Nanobody variants against a DUF4279 domain-containing protein

The target is a DUF4279 domain-containing protein from Pseudomonadota.

Target sequence: MYPFRFEVSLRVFSKSVEPTEIAAQLGLAPKWKHKIGEQRTTPKGDPLDGVYDSSYCSFSLIRLGEEELHEMLSRTADELFPHKDLFCRIRAEGGRTEFFVGWYSTGNSGDELSCSLLGKLGELQIDLALDVYGE

Starting nanobody, numbered sequentially along its chain: EVKLVESGGGLVQPGGSLRLSCAASGFSLRLKRMGWYRQTPGKQRDLVADIISRDWIDYGDSVKGRFTISRDNTKNTVYLQMNSLKPEDTAVYYCARFNDPINPGYEYWGQGTQVTVSS

This is the structural model for those sequences.
Amino acid sequence: MYPFRFEVSLRVFSKSVEPTEIAAQLGLAPKWKHKIGEQRTTPKGDPLDGVYDSSYCSFSLIRLGEEELHEMLSRTADELFPHKDLFCRIRAEGGRTEFFVGWYSTGNSGDELSCSLLGKLGELQIDLALDVYGE
Amino acid sequence: EVKLVESGGGLVQPGGSLRLSCAASGFSLRLKRMGWYRQTPGKQRDLVADIISRDWIDYGDSVKGRFTISRDNTKNTVYLQMNSLKPEDTAVYYCARFNDPINPGYEYWGQGTQVTVSS
């Protein structure tokens, strides 16, 4: 069995709530953001024609000690629960919030996502996206 | 390796339609930020359409309402349906994949396919 490395970010897509408001409510500094009306760029920062018509922000989440992926997701979901109304508002307006998991493995790997954890994500209206690399 | 191959370009009359395809290999396009960009000589590349995430699509102002981006995850292919084509739509159209900031600096571009709209 091969261990895997993971990185988790919180990604928020909104048509009306700006990244600075989201960051302020969550108490997090975004790793990446753009807001409605800003000039479009590639991820490298090269300019493109036009401006964004929606807002996006991404927050890198910090792994504590040796916690496994499911433990990190559960702890973070608990920490985000006071902000449930924000996530529900974002979803109601047509936006989206997700845990984006980079899963880096060189072989057979896995984790268990309990029904309790999945229930927490559902109540928060936070999606789980798994981007798995097998090399 | 990541590879993007565009097809479907050509010569078309104003008011006509074309459908571009971008076949992706070396990765699953599910969850990836995928898009179409276009360039005329001497100008910066221009956004045509960008699937930033599932169901989160951004269109360039000049093509909104006329062009539709879509993807078929089972064929690992991104499409651009272009309707009501105008001479100003003449350009080389590039398929692109961009990574999220977790992997900064990754941009993958196809070779481009020429679209010419002229009487």

All structures and binding outcomes here are computed predictions, and none comes from an assay.

1. The first round evaluates W56N. Binder Trp56, in CDR2, lies against target Phe13, Ser14, Lys15, Ser54 and Gly95 and hydrogen-bonds to Ser54. This binder is predicted to bind more weakly than the starting sequence, which remains the working design. The variant cannot be placed reliably on the target, so its contacts are unknown. Asparagine is probably too small and polar to replace the broad surface of the indole ring.

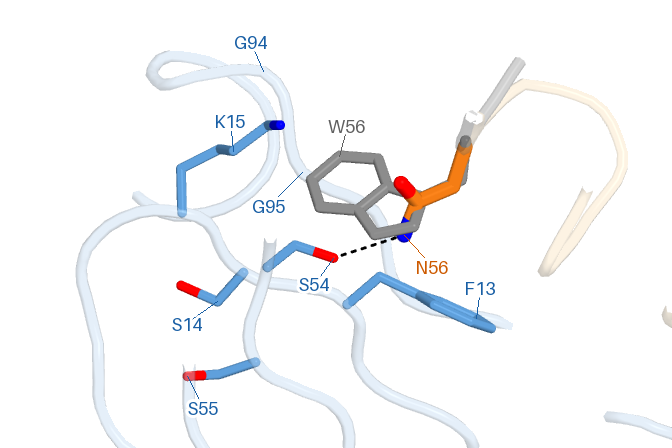
W56N, with the old side chain in gray, the new one in orange and target residues, including Phe13, Lys15 and Ser54, in blue. Dashes in these pictures mark polar contacts in a single prediction; the text counts only contacts that most of the models share.

2. P101L alters CDR3, where binder Pro101 touches target Trp32 and shares a backbone hydrogen bond with target Lys31. If this mutation is introduced, binding is expected to stay about the same. Leu101 keeps the backbone bond and rests against target Phe100 instead of Trp32, which looks like an even trade of aromatic partners. The working design keeps proline.

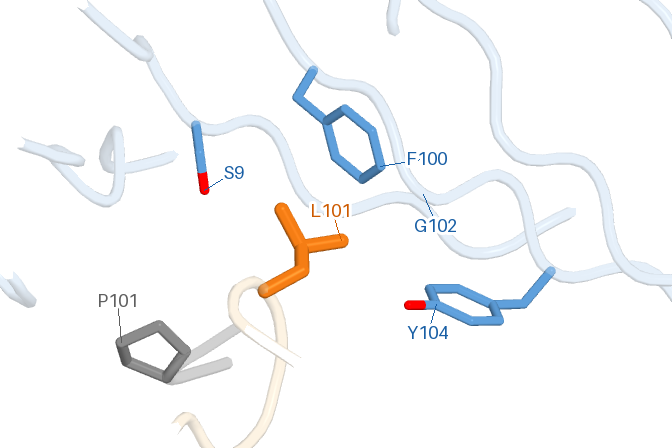
P101L near target Ser9, Phe100, Gly102 and Tyr104, with the old binder laid onto the new pose.

3. This round combines L31I, D58S and Y106E. Binder Leu31, in CDR1, contacts target Ala129 and Asp131. Binder Asp58, in CDR2, forms a salt bridge with target Arg40 but sits near target Asp53, and binder Tyr106, in CDR3, has no stable partner. The combination seems strongly favorable to predicted binding and becomes the working design. Ile31 meets target Phe100 and Asp131, Ser58 hydrogen-bonds to target Asp53, and Glu106 only grazes target Pro43. The salt bridge from binder Lys64 to target Asp53 is lost. Replacing repulsion between acids with a hydrogen bond plausibly helps, but no mutation can be credited individually.

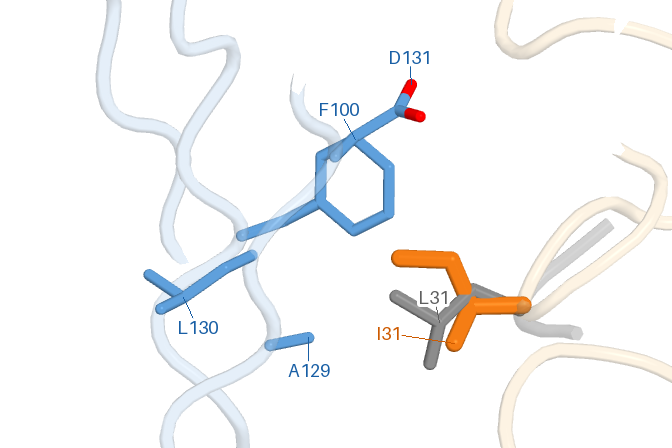
L31I beside target Phe100, Ala129, Leu130 and Asp131.

4. I31F, K32S and R54P go in together. Binder Ile31 touches target Phe100 and Asp131, and binder Lys32 forms a salt bridge with that aspartate. Binder Arg54 pairs with target Asp127 while lying near the like charges of target Arg91 and Arg96. With these mutations, the modelled hold on the target is essentially unchanged, and the working design stands. Phe31 extends to target Ala129 and Leu130, while Ser32 and Pro54 make no lasting contact. Elsewhere, binder Asp50 pairs with target Arg40. The added contacts may offset the lost salt bridges.

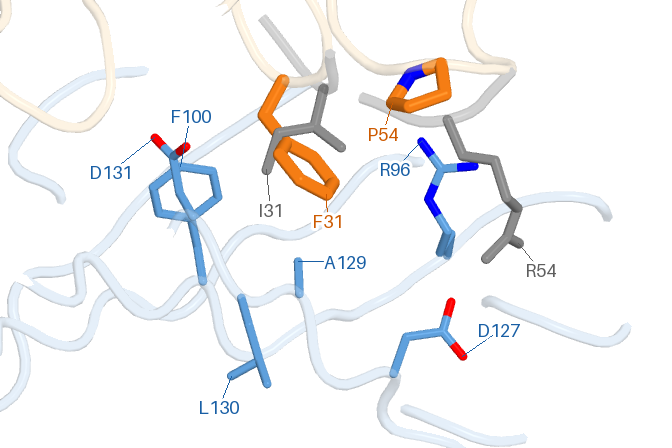
I31F and R54P, with target residues including Arg96, Phe100, Asp127 and Asp131.

5. This round evaluates D100R, I102V and E106D, all in CDR3. Binder Asp100 forms a salt bridge with target Arg11 and a hydrogen bond with target Tyr56. Binder Ile102 brushes target Ser9 and Lys31, and binder Glu106 just reaches target Pro43. This binder is predicted to bind far more weakly than the working design and is set aside. No dependable pose emerges. Putting arginine where an acid faced target Arg11 could turn attraction into repulsion, although the shorter side chains at the other positions may also matter.

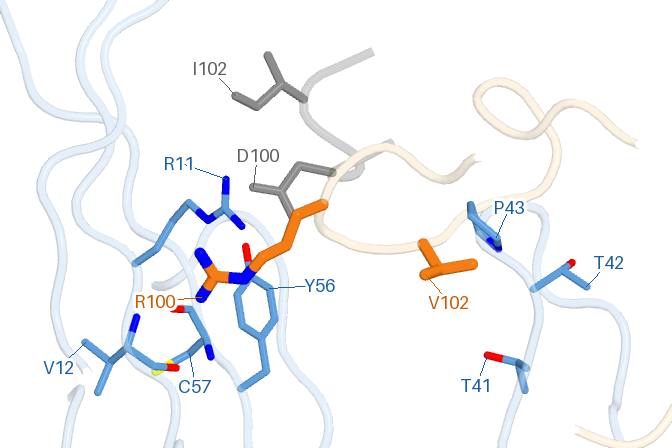
D100R and I102V laid onto the earlier design's pose, near target Arg11, Thr42, Pro43 and Tyr56.

6. I102F replaces binder Ile102, which has only slight contact with target Ser9 and Lys31. If phenylalanine is introduced here, binding is predicted to improve, and the mutation joins the working design. Phe102 spreads over target Glu7, Val8, Ser9, Phe100 and Gly102, with a backbone hydrogen bond to target Lys31. Binder Pro104 also settles against target Trp32, while binder Asp100 loses target Tyr56. The flat ring probably covers a stretch of strand surface that isoleucine leaves exposed.

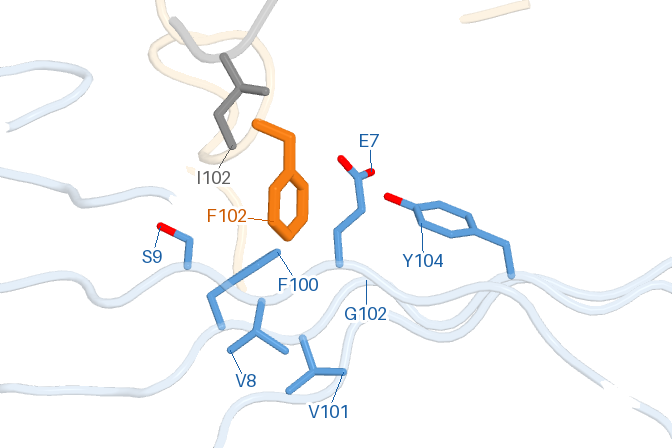
I102F among target residues including Glu7, Val8, Ser9, Phe100 and Gly102.

7. The mutations are K32S, R33E and G105D. Binder Lys32 pairs with target Asp131. Binder Arg33 lightly touches target His34 and Tyr56, as binder Gly105 does target Trp32, Pro43 and Lys44. Placed in the working design, the set appears highly unfavorable to computed binding and is dropped. Ser32 loses the salt bridge, Glu33 finds no stable partner, and Asp105 skims target Pro43 and Lys44. Binder Phe102 slips off target Val8 and Ser9, although binder Arg97 gains bonds to target Asp131 and Tyr133. A shift in CDR3 may be responsible, but the mutations' effects cannot be separated.

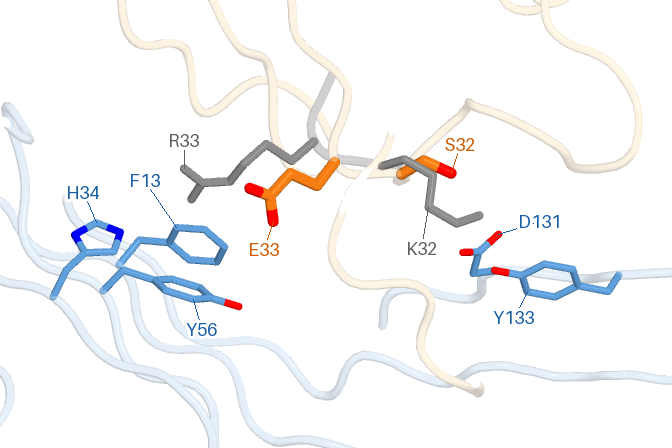
K32S and R33E, with target Phe13, His34, Tyr56, Asp131 and Tyr133.

8. F102L replaces the binder ring that covers target Glu7, Val8, Ser9, Phe100 and Gly102. With leucine, the predicted hold on the target loosens, so Phe102 stays. Leu102 still reaches target Glu7, Phe100 and Gly102 but gives up Val8, Ser9 and the backbone bond to Lys31. Taken with round 6, this suggests that hydrophobicity alone is not enough and that the patch suits a wide aromatic face.

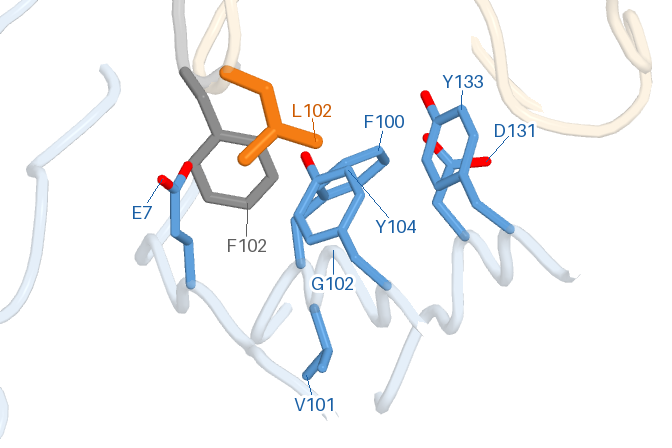
F102L, with target residues including Glu7, Phe100 and Gly102.

9. This round evaluates N99G. Binder Asn99, in CDR3, makes only glancing contact with target Trp32, Pro43 and Tyr56. This binder is predicted to bind about as strongly as the working design, which is kept. Gly99 just reaches target Pro43, and small gains by neighboring binder residues accompany small losses elsewhere. The asparagine side chain apparently contributes little.

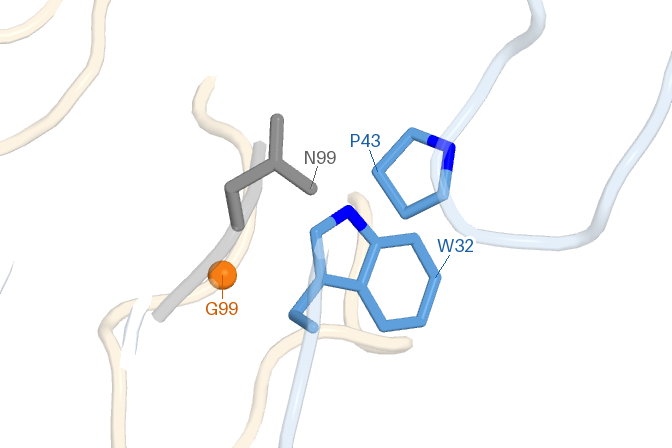
N99G beside target Trp32 and Pro43.

10. S58Q lengthens binder Ser58, which hydrogen-bonds to target Asp53. If glutamine is introduced, binding is expected to weaken, so serine is retained. Gln58 bonds to target Arg40 and Ser54 instead of Asp53. These contacts do not by themselves explain the decline. The bond to Asp53 may be the more useful one, or the longer, flexible side chain may cost more to hold in place.

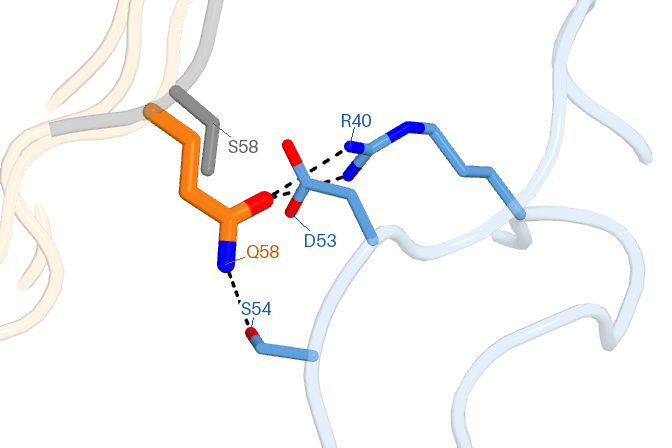
S58Q with target Arg40, Asp53 and Ser54.

11. P101V changes binder Pro101, which now rests against target Arg11 and Phe100. In the working design, valine seems very unfavorable to predicted binding and is not adopted. Val101 contacts target Glu7, Phe100 and Gly102, and binder Asp100 gains a salt bridge with target Arg11, so the contacts offer no clear cause. The β-branched valine may distort the loop or compete for the patch used by binder Phe102. Leucine is tolerated in round 2, but it branches farther from the backbone, and that variant lacks Phe102.

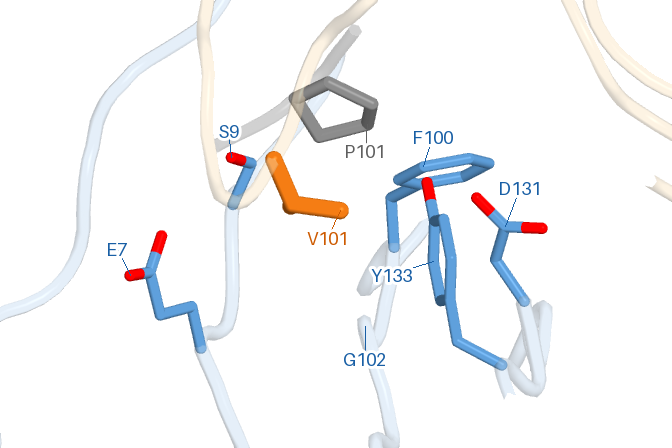
P101V near target Glu7, Ser9, Phe100 and Gly102, with the old binder laid onto the new pose.

12. R33M, S53N and E107V are combined. Binder Arg33 grazes target His34 and Tyr56, and binder Ser53 hydrogen-bonds to target Arg96. Binder Glu107 lies along target Pro43 and Lys44, near target Asp46, and hydrogen-bonds to target Thr42 and the Lys44 backbone. With these mutations, the modelled hold loosens sharply, and none is kept. Met33 contacts target Phe13 and Tyr56, while Asn53 touches target Phe13 and bonds to target Glu98. Val107 retains only target Pro43. Losing the hydrogen bonds to that target loop is a likely cause, though E107V is not tested alone.

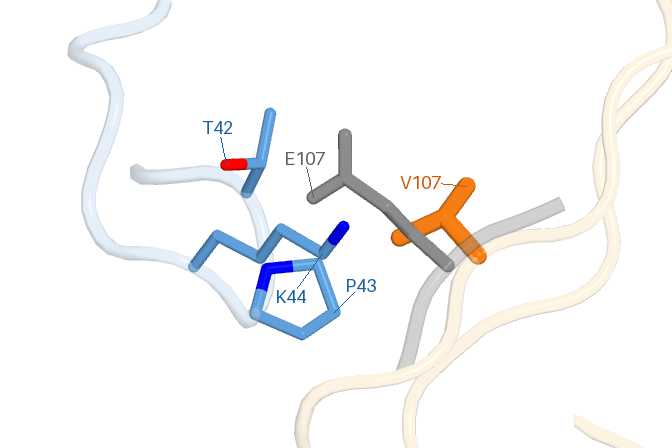
E107V beside target Thr42, Pro43 and Lys44.

13. This round evaluates F98T. Binder Phe98, in CDR3, leans on target Thr42 and Pro43. This binder is predicted to bind far more weakly than the working design, so Phe98 remains. The variant's position on the target is too uncertain to assign contacts. Aromatic rings stack well against proline, and a small, polar threonine probably cannot supply that surface. The ring may also help support CDR3 itself.

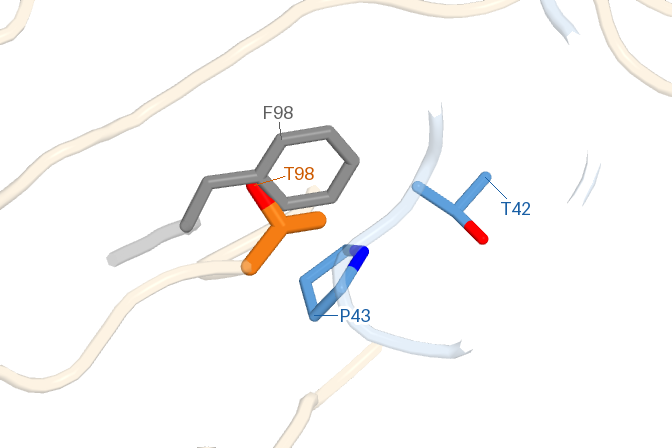
F98T beside target Thr42 and Pro43.

14. G105R adds a long, charged side chain at binder Gly105, which sits at the fringe of target Trp32, Pro43 and Lys44. If it is introduced, binding is predicted to weaken greatly, so glycine stays. Arg105 makes no persistent contact, and binder Phe102 loses target Ser9. Such small changes explain little. Phe102 also loses contact in round 7, where this position is acidic, so the loop may need glycine's small size or backbone freedom more than any particular charge.

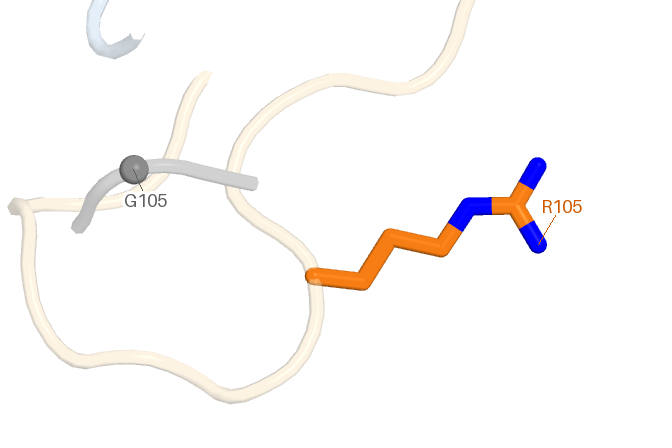
G105R with the old binder laid onto the new pose and no target residue close enough to draw.

15. I31V trims binder Ile31, which now contacts target Phe100, Ala129 and Asp131. In the working design, this mutation seems inconsequential for predicted binding and is not carried forward. Val31 keeps target Phe100 and Asp131, loses Ala129 and gains a backbone hydrogen bond to target Arg11. The new bond may balance the smaller nonpolar surface.

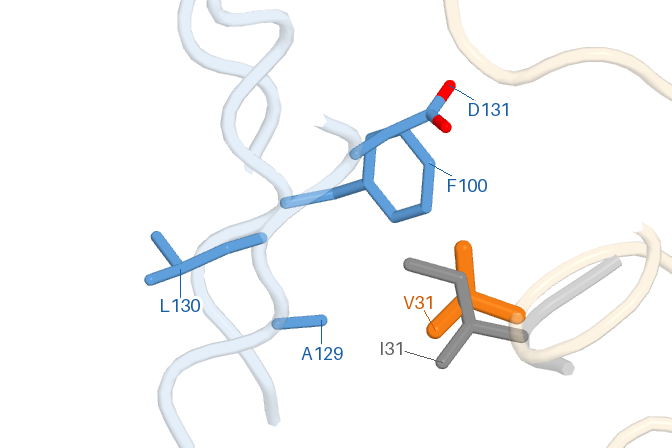
I31V with target Phe100, Ala129, Leu130 and Asp131.

16. I31F enlarges the same binder Ile31, next to target Phe100, Ala129 and Asp131. With this mutation alone, the predicted hold on the target tightens, and the variant becomes the working design. Phe31 lies against target Phe100 and Ala129 and has a backbone hydrogen bond to target Arg11. Binder Ser28 gains contact and a backbone hydrogen bond with target Tyr133, and binder Ile52 meets target Arg11 as binder Pro101 leaves it. Valine also makes the Arg11 bond, so the advantage probably comes from the larger ring and the way CDR1 settles around it. In round 4, the accompanying mutations or the different background may mask this benefit.

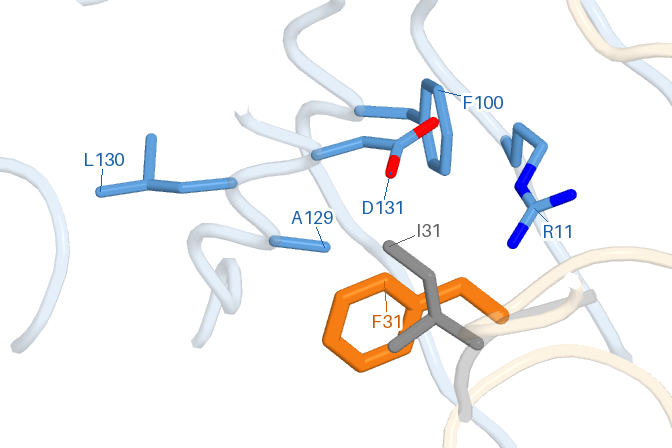
I31F with target Arg11, Phe100, Ala129, Leu130 and Asp131.

The best design overall is that of round 16. It differs from the start by L31F, D58S, I102F and Y106E, is predicted to bind far more strongly, and has a confidently modelled interface.

Final sequence: EVKLVESGGGLVQPGGSLRLSCAASGFSLRFKRMGWYRQTPGKQRDLVADIISRDWISYGDSVKGRFTISRDNTKNTVYLQMNSLKPEDTAVYYCARFNDPFNPGEEYWGQGTQVTVSS

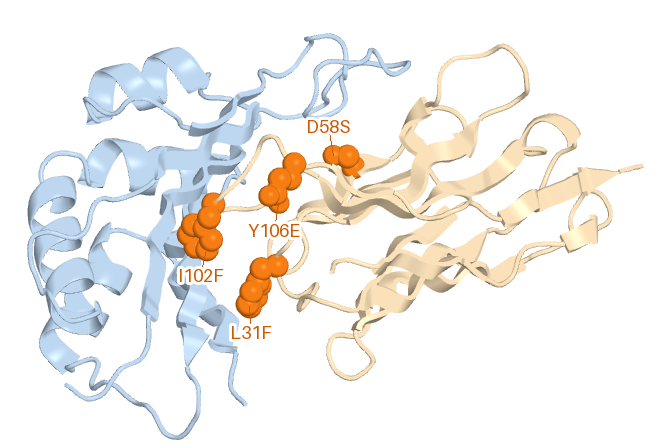
The whole final complex, with the target in pale blue, the binder in pale orange and the side chains that differ from the start as orange spheres.

Against this target, the predictions chiefly favor aromatic side chains. Binder Phe31 and Phe102 cover the strands around target Phe100, where the aliphatic alternatives do less well. Binder Trp56 spans the patch around target Phe13, Lys15 and Ser54, and binder Phe98 rests on target Thr42 and Pro43. Small polar replacements for Trp56 or Phe98 are disfavored.

Around these rings, the predictions favor a short hydrogen-bond donor, serine, at binder position 58 opposite target Asp53. They also support keeping binder Glu107 against the target loop from Thr42 to Lys44 and, more tentatively, binder Lys32 opposite target Asp131, though both are changed only alongside other mutations. In CDR3, position 99 tolerates losing its side chain, while Pro101 and Gly105 are best kept, probably for loop shape. The changes to avoid there are valine at 101, a bulky or charged residue at 105 and, with less certainty, a positive charge at 100 near target Arg11.